Nanobody substitutions against ATP synthase F1 subunit delta

The nanobody covers a patch of helices and connecting loops on ATP synthase F1 subunit delta from Paracholeplasma, where leucine and valine side chains lie among polar and charged ones. Each binding verdict comes from rating a predicted interface, so structures and outcomes alike are computed, not measured.

Target sequence: MSSLSYQYAEALYALAVEQKQTDAMVSELKQFISQYHGQLESLLNHPKVSTSDKKSLISGLNLNPLMVHFLYVLIDNQRLMEVHAILNSYQTLLDQQHQVLRAKVYSNKPLSKTELEGIKVALQTKLNRTAHLENVIDPTIVGGIKIAYEGNVVDHTINQFIASLSETLKA

Starting nanobody: QVQLVESGGGLVQAGGSLRLSCAASGFDFSGWARYWYRQAPGKEREWVAAIIPSSGFTEYADSVKGRFTISRDNAKNTVYLQMNSLKPEDTAVYYCYVQAGREYWGQGTQVTVSA

Co-folded model of the target and the binder:
């Protein structure tokens, strides 16, 4: 059974990926946890302190807005006590995903599932990393694809890519 | 330049009262939780009282509940600690503290309670 803490970590990770802040959120969680002791912890878990007051305590900390909003969600759901477990789960997710390469594949028309899987396999083999592809339609592309990842751009025709894939499979 | 300045400390006999003040300058601290801490010689600094800015909710360490009262005057950018029924165990340096993006501590004011 997946723990509730893991589900919260997955949600934070997904938002952090979207905003390109996955590594920063580890630091933000650690920064909050370093302050989450003594009286701040007591007040944040105090049964007579309103949710609004607890959120005001969070706003007084020097934290990234994404982390602030995440902590508000934990307060609303009475899950702030889970924050240590959430950090552990997030670190596990981050460690696993550091091997994940995110690439955009630009094409004139939508690529088939078979075409996308072929590109994914070739890219993973060439770079020895797990890849996640997003197909982005760009009508200005003629007779090929453009692959962009981590500041690199590679321009291939479909035939050239298929040839590259064939070479990788024979190795 | 942000400063928190405590005042009102002194020597008092057991059973007596003192009122501490903490005035902020260079910074309006009325929007943040404000705290009193104390540190007796040879001991770790310990929390005494807190006031939350939105509702004015107050909370106290068990050792001072019913004897100490934290209050505020936001117009004067000041927080107070009224200390009644003082005991020798209350002898300490008292500090004002605010966390508003970073930690701010006052210089402290000495309170000495004689038997």
């Amino acid at each position: 059974m997946s723990s509730l803490s893991y589900q919260y970590a997955e949600a934070l990770y997904a938002l952090a990926v979207e905003q390109k802040q996955t590594d920063a959120m580890v630091s933000e969680l650690k920064q909050f946890i370093s302050q989450y002791h003594g009286q701040l912890e007591s007040l944040l878990n105090h049964p007579k302190v309103s949710t609004s007051d607890k959120k005001s305590l969070i706003s007084g900390l020097n934290l990234n807005p994404l982390m602030v909003h995440f902590l508000y969600v934990l307060i609303d759901n009475q899950r702030l006590m889970e924050v240590h477990a959430i950090l552990n789960s997030y670190q596990t997710l981050l460690d696993q995903q550091h091997q994940v390469l995110r690439a955009k594949v630009y094409s004139n028309k939508p690529l088939s599932k078979t075409e996308l899987e072929g590109i994914k396999v070739a890219l993973q083999t060439k770079l020895n990393r797990t890849a996640h592809l997003e197909n982005v339609i760009d009508p200005t592309i003629v007779g090929g694809i453009k692959i962009a990842y981590e500041g690199n751009v590679v321009d291939h025709t479909i035939n050239q890519f298929i040839a590259s894939l064939s070479e990788t499979l024979k190795a | 330049q942000v400063q928190l300045v405590e005042s009102g400390g002194g020597l008092v006999q057991a059973g007596g009262s003192l009122r501490l003040s903490c005035a902020a300058s260079g910074f309006d601290f009325s929007g943040w939780a404000r705290y009193w801490y104390r540190q007796a010689p040879g001991k770790e600094r310990e929390w005494v009282a807190a006031i939350i800015p939105s509702s004015g909710f107050t909370e106290y360490a068990d050792s001072v509940k019913g004897r100490f009262t934290i209050s505020r005057d936001n117009a004067k950018n000041t927080v107070y600690l009224q200390m009644n029924s003082l005991k020798p165990e209350d002898t300490a340096v008292y500090y004002c503290y605010v966390q508003a993006g970073r930690e701010y501590w006052g210089q402290g004011t000495q309170v000495t309670v004689s038997a």

Numbering is sequential along each chain and follows no antibody scheme. In the starting model, the binder's CDR2 lies against target K48, V49, D53 and L57, while CDR1 and framework W47 cover target Q39, L43 and G60. CDR3 reaches target Q35, G60 and L61. Substitutions are always in the binder, and each mutant is compared with the parent sequence, meaning the best design so far.

1. The mutant with S to N at position 54, S to R at 55 and A to H at 100 is predicted to bind less avidly than the parent. Both CDR2 serines hydrogen-bond to target D53 in the parent, whereas the mutant has no reliable docked structure. The loss cannot be assigned to any one substitution.

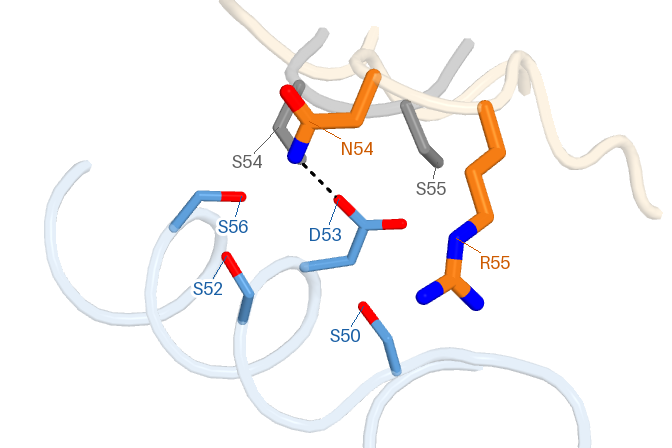
S to N at 54 and S to R at 55 near target S52, D53 and S56, with old side chains in gray, new ones in orange and target residues in blue. Throughout, dashed lines are the polar contacts of just the one model drawn; the text follows the consensus of the predictions, so the two can differ.

2. W to R at position 32 renders the binder far more potent in the prediction, and is carried forward. This CDR1 tryptophan only rests against target G60. Arginine keeps that contact and adds hydrogen bonds to the G60 backbone and target N62, suggesting that a long, flexible donor suits this polar helix end.

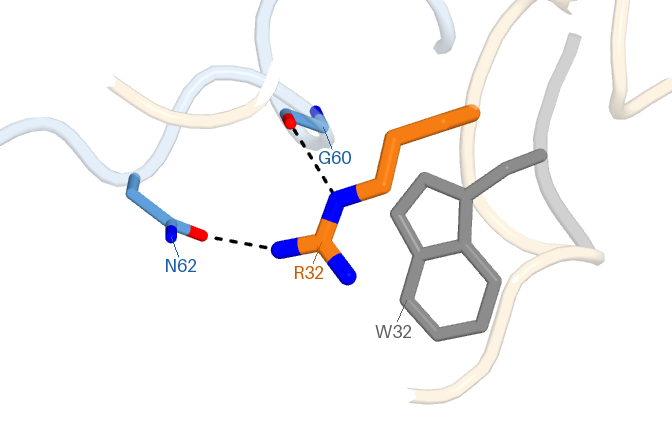
W to R at 32, with target G60 and N62.

3. With Q to L at position 99, predicted affinity falls sharply. The CDR3 glutamine hydrogen-bonds to the backbone of target Q35 and lies against target L40. Leucine, which has no polar group, touches target L61 instead. Binder G101 also loses its backbone bonds to target Q31, Q35 and L61, so the glutamine may help position the loop.

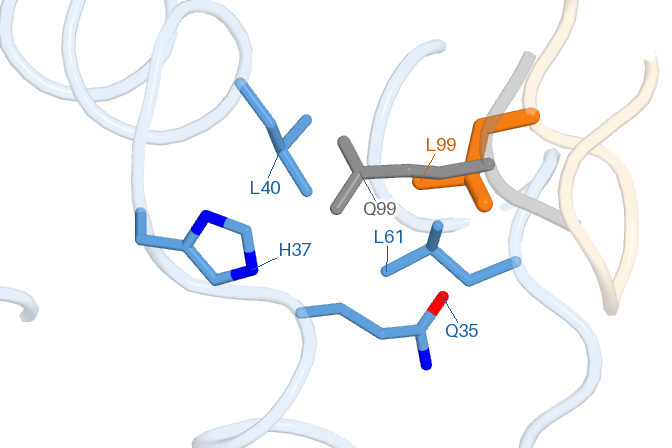
Q to L at 99, with target Q35, L40 and L61.

4. Modelling places A to I at position 100 below the parent. The backbone of this CDR3 alanine hydrogen-bonds to target N62, while isoleucine merely grazes target G60. Binder S54 and S55 each lose a hydrogen bond too, so the branched side chain may disturb how the whole nanobody sits.

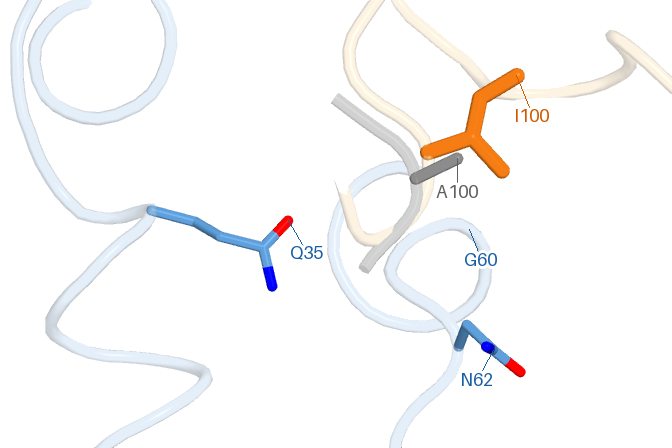
A to I at 100, with target Q35, G60 and N62.

5. The mutant with R to L at position 32, Q to Y at 99 and G to H at 101 is expected to bind far less avidly. Leucine touches target G60 without arginine's hydrogen bonds, and histidine loses glycine's backbone bonds. Tyrosine does bond to target Q35, but apparently cannot compensate.

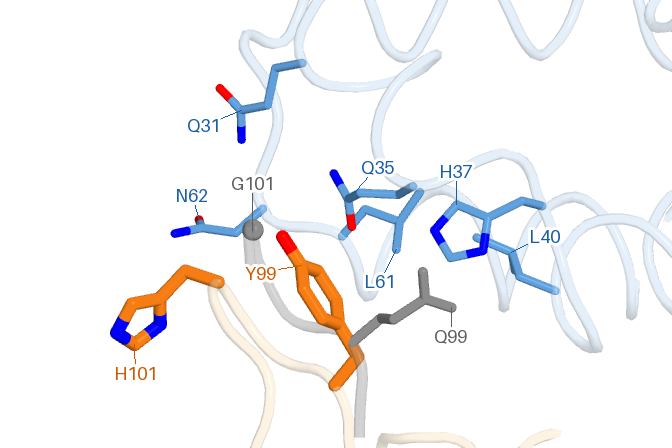
Q to Y at 99 and G to H at 101, with target Q31, Q35, L61 and N62.

6. Together, I to L at position 52 and S to N at 54 render the binder more potent in the model, and both enter the parent sequence. Leucine keeps isoleucine's contacts with target L43, V49 and D53, though not L57. Serine bonds to target D53 and S56, whereas asparagine bonds to both the side chain and backbone of target S52 and holds D53 through its own backbone. The amide's reach may help, but neither substitution is tested alone.

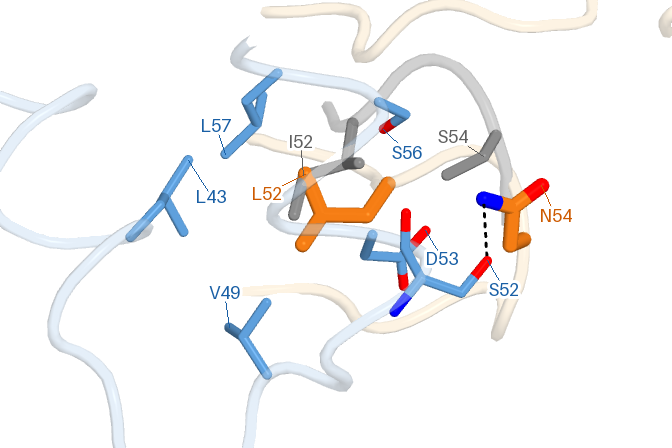
I to L at 52 and S to N at 54, with target L43, V49, S52 and D53.

7. With G to H at position 101, affinity is predicted to decrease. This CDR3 glycine forms a backbone-to-backbone hydrogen bond with target G60, while histidine only brushes target G60 and N62. Having no side chain probably lets glycine bring the two backbones together more easily.

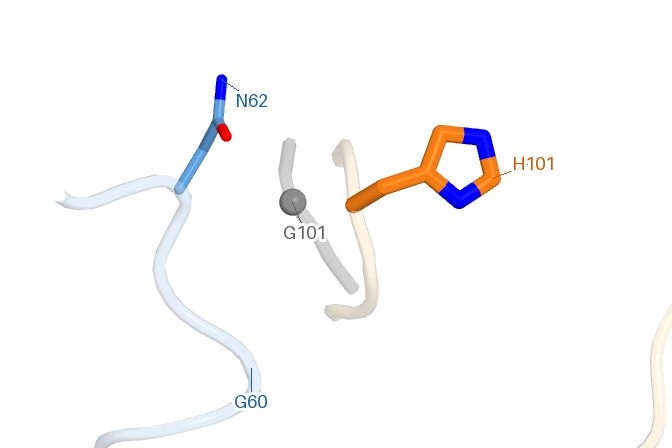
G to H at 101, with target G60 and N62.

8. The computation puts Q to L at position 99 with E to Q at 103 far below the parent. Leucine trades glutamine's bond to target Q35 and contact with L61 for a contact with G60, and the nanobody shifts on the target. Neither residue at 103 engages the target consistently, so leucine, already unfavorable alone, is the likelier cause.

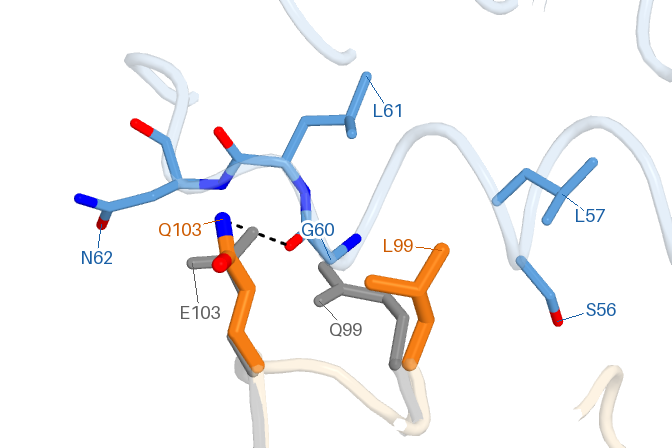
Q to L at 99 and E to Q at 103 near target L57, G60 and L61, with the old binder superposed on the new pose.

9. The mutant with L to Y at position 52, N to L at 54 and G to L at 56 is predicted to bind much less avidly. No dependable binding pose emerges. These CDR2 substitutions add bulk around target D53 and remove the amide that bonds to target S52, and either effect could matter.

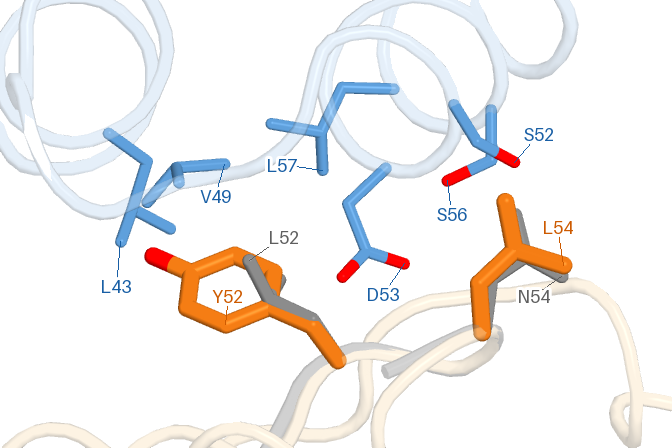
L to Y at 52 and N to L at 54, superposed on the parent's pose near target V49, S52 and D53.

10. Y to W at position 35, A to N at 100 and R to L at 102 raise the binder's predicted potency, and all three are kept. Tryptophan in CDR1 lies against target L43, as tyrosine does. Position 100 still just grazes target G60, and 102 loses its faint contact there. Binder L52 gains target L57 and binder F57 gains target L43, hinting at tighter hydrophobic packing, though the credit cannot be divided.

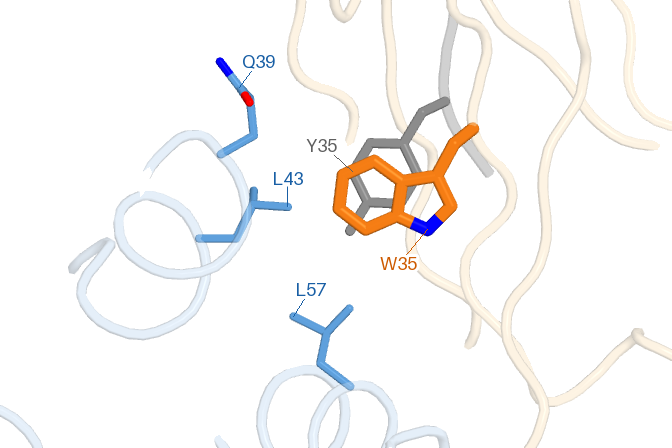
Y to W at 35, with target Q39, L43 and L57.

11. Given N to F at position 54 and S to K at 55, computed affinity drops steeply. Phenylalanine leans on target D53 and S56 without asparagine's hydrogen bonds. Lysine gives up serine's bonds to target D53 and finds no stable partner, despite a charge that could complement the aspartate.

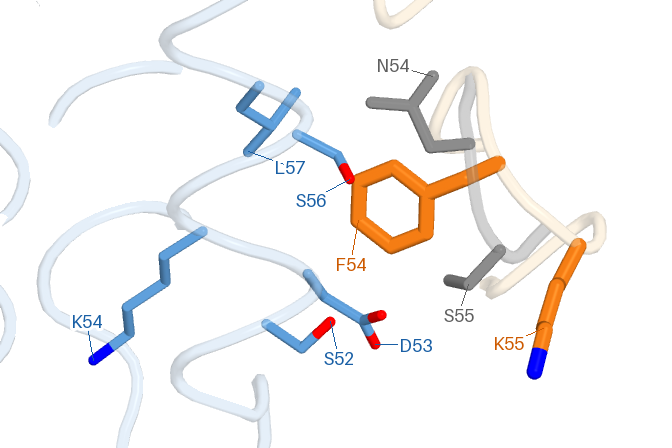
N to F at 54 and S to K at 55 near target S52, D53 and S56, with the old binder superposed on the new pose.

12. Modelling ranks R to P at position 32 with G to D at 56 well below the parent. The mutant cannot be placed on the target with confidence. Proline cannot supply the hydrogen bonds that arginine now makes to target S59, and the new aspartate may be repelled by target D53.

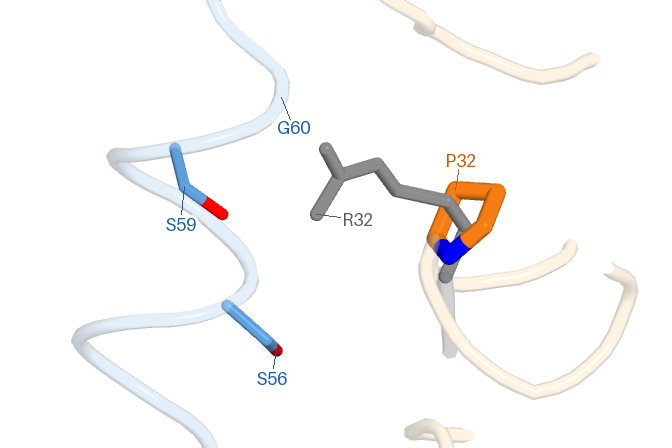
R to P at 32, superposed on the parent's pose near target S56, S59 and G60.

13. The mutant with Q to Y at position 99 is expected to bind less avidly. Both residues lie against target G60 and L61, so their own contacts do not explain the difference. Binder R32 loses its bond to the backbone of target S59, perhaps an indirect cost of accommodating the ring.

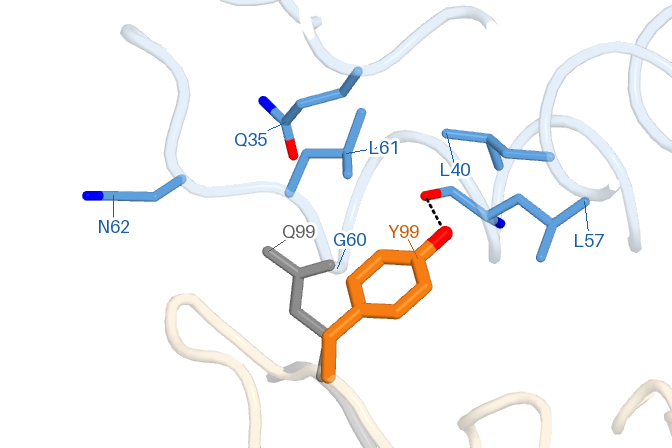
Q to Y at 99, with target Q35, G60 and L61.

14. P to H at position 53 renders the binder far less potent in the prediction. Proline only skims target D53 and S56, while histidine makes a backbone bond to D53, and further bonds appear elsewhere. These contacts do not account for the drop. Proline's rigidity may be what holds CDR2 in shape.

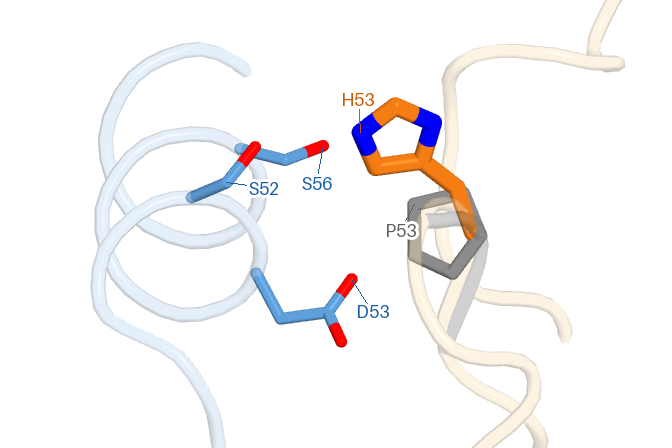
P to H at 53, with target S52, D53 and S56.

15. With S to L at position 55, a large decrease in affinity is predicted. Serine bonds to target D53 through both its hydroxyl and its backbone, whereas leucine hardly reaches target S50 and D53. Together with the arginine and lysine mutants, this suggests that the carboxylate favors a small donor here.

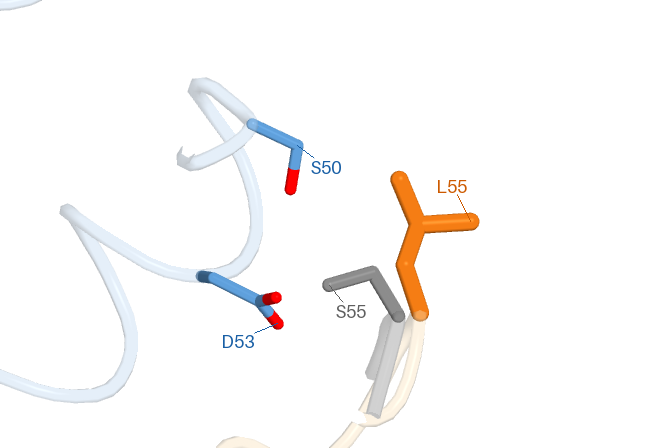
S to L at 55, with target S50 and D53.

16. The computation places A to L at position 50, L to E at 52 and G to F at 101 far below the parent. The docking becomes uncertain. Possible causes include a charge against hydrophobic target L43, V49 and L57, and added bulk beside target L43 and G60.

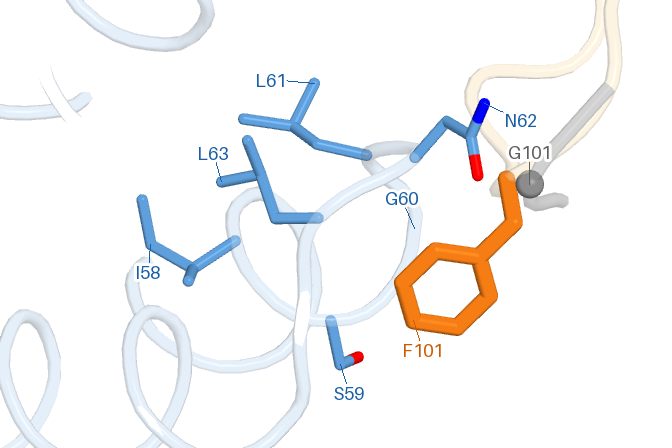
G to F at 101, superposed on the parent's pose near target G60, L61 and N62.

17. The mutant with R to P at position 32 and G to V at 101 is predicted to bind far less avidly. Proline loses arginine's hold on target S59 and G60. Valine keeps the backbone bond to target G60 and adds contact with N62, which points to proline as the likelier problem without isolating it.

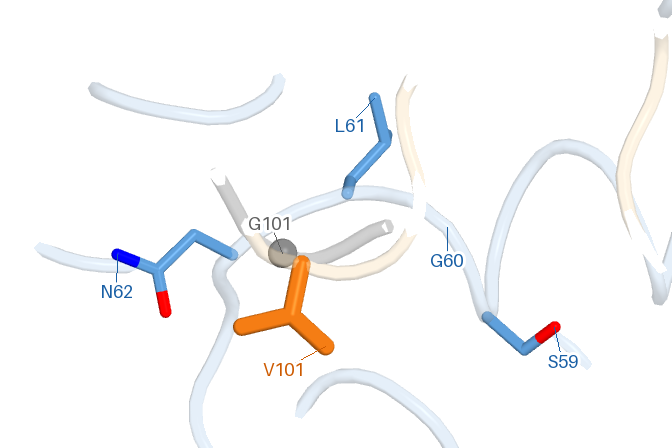
G to V at 101, with target G60 and N62.

18. G to N at position 31, N to V at 54 and G to L at 101 greatly reduce modelled potency. Position 31 still only brushes target S56. Valine touches target S52 but cannot keep asparagine's bonds to it, and leucine swaps the backbone bond with target G60 for contact with N62. Binder R32 also lets go of target S59, so polar losses at several sites plausibly add up.

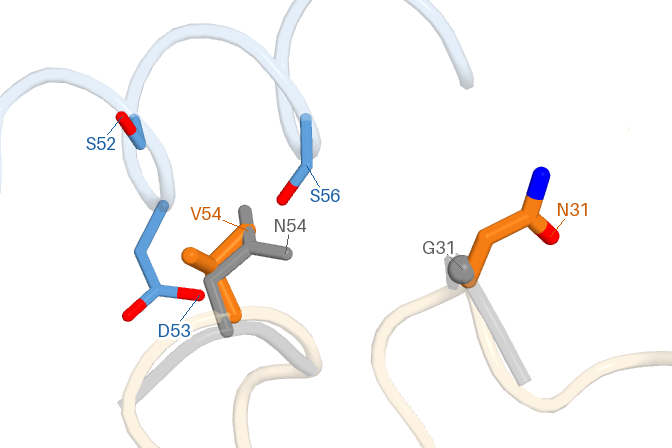
N to V at 54 and G to N at 31, with target S52, D53 and S56.

The best design overall is mutant 10, which carries R32, W35, L52, N54, N100 and L102. It has a confidently modelled interface and is predicted to bind far better than the starting nanobody.

Final sequence: QVQLVESGGGLVQAGGSLRLSCAASGFDFSGRARWWYRQAPGKEREWVAAILPNSGFTEYADSVKGRFTISRDNAKNTVYLQMNSLKPEDTAVYYCYVQNGLEYWGQGTQVTVSA

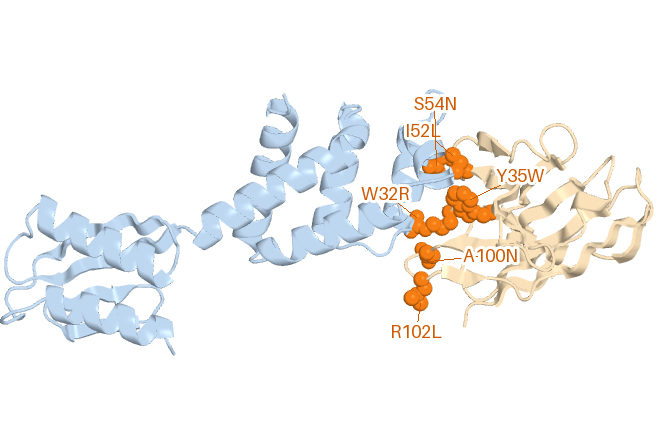
The final complex, with the target in pale blue, the binder in pale orange and side chains that differ from the start as orange spheres.

The predictions favor a hydrophobic center with hydrogen bonds on either side. Binder W35, L52 and F57 cover target L43, with L52 and F57 extending over V49, and binder W47 rests on target Q39. On one side, target S52 and D53 are best met by small polar residues, binder N54 and S55, with proline kept at 53. On the other, target S59 to L61 favor a long donor, arginine, at binder position 32, along with glutamine at 99 and glycine at 101 for a close backbone approach.

The predictions disfavor leucine at 55, histidine at 53 or 101, leucine or tyrosine at 99, and isoleucine at 100, each tested alone. Hydrophobic residues at 54, long basic ones at 55, tyrosine or glutamate at 52, and leucine or proline at 32 also look unfavorable, though they appear only in combinations.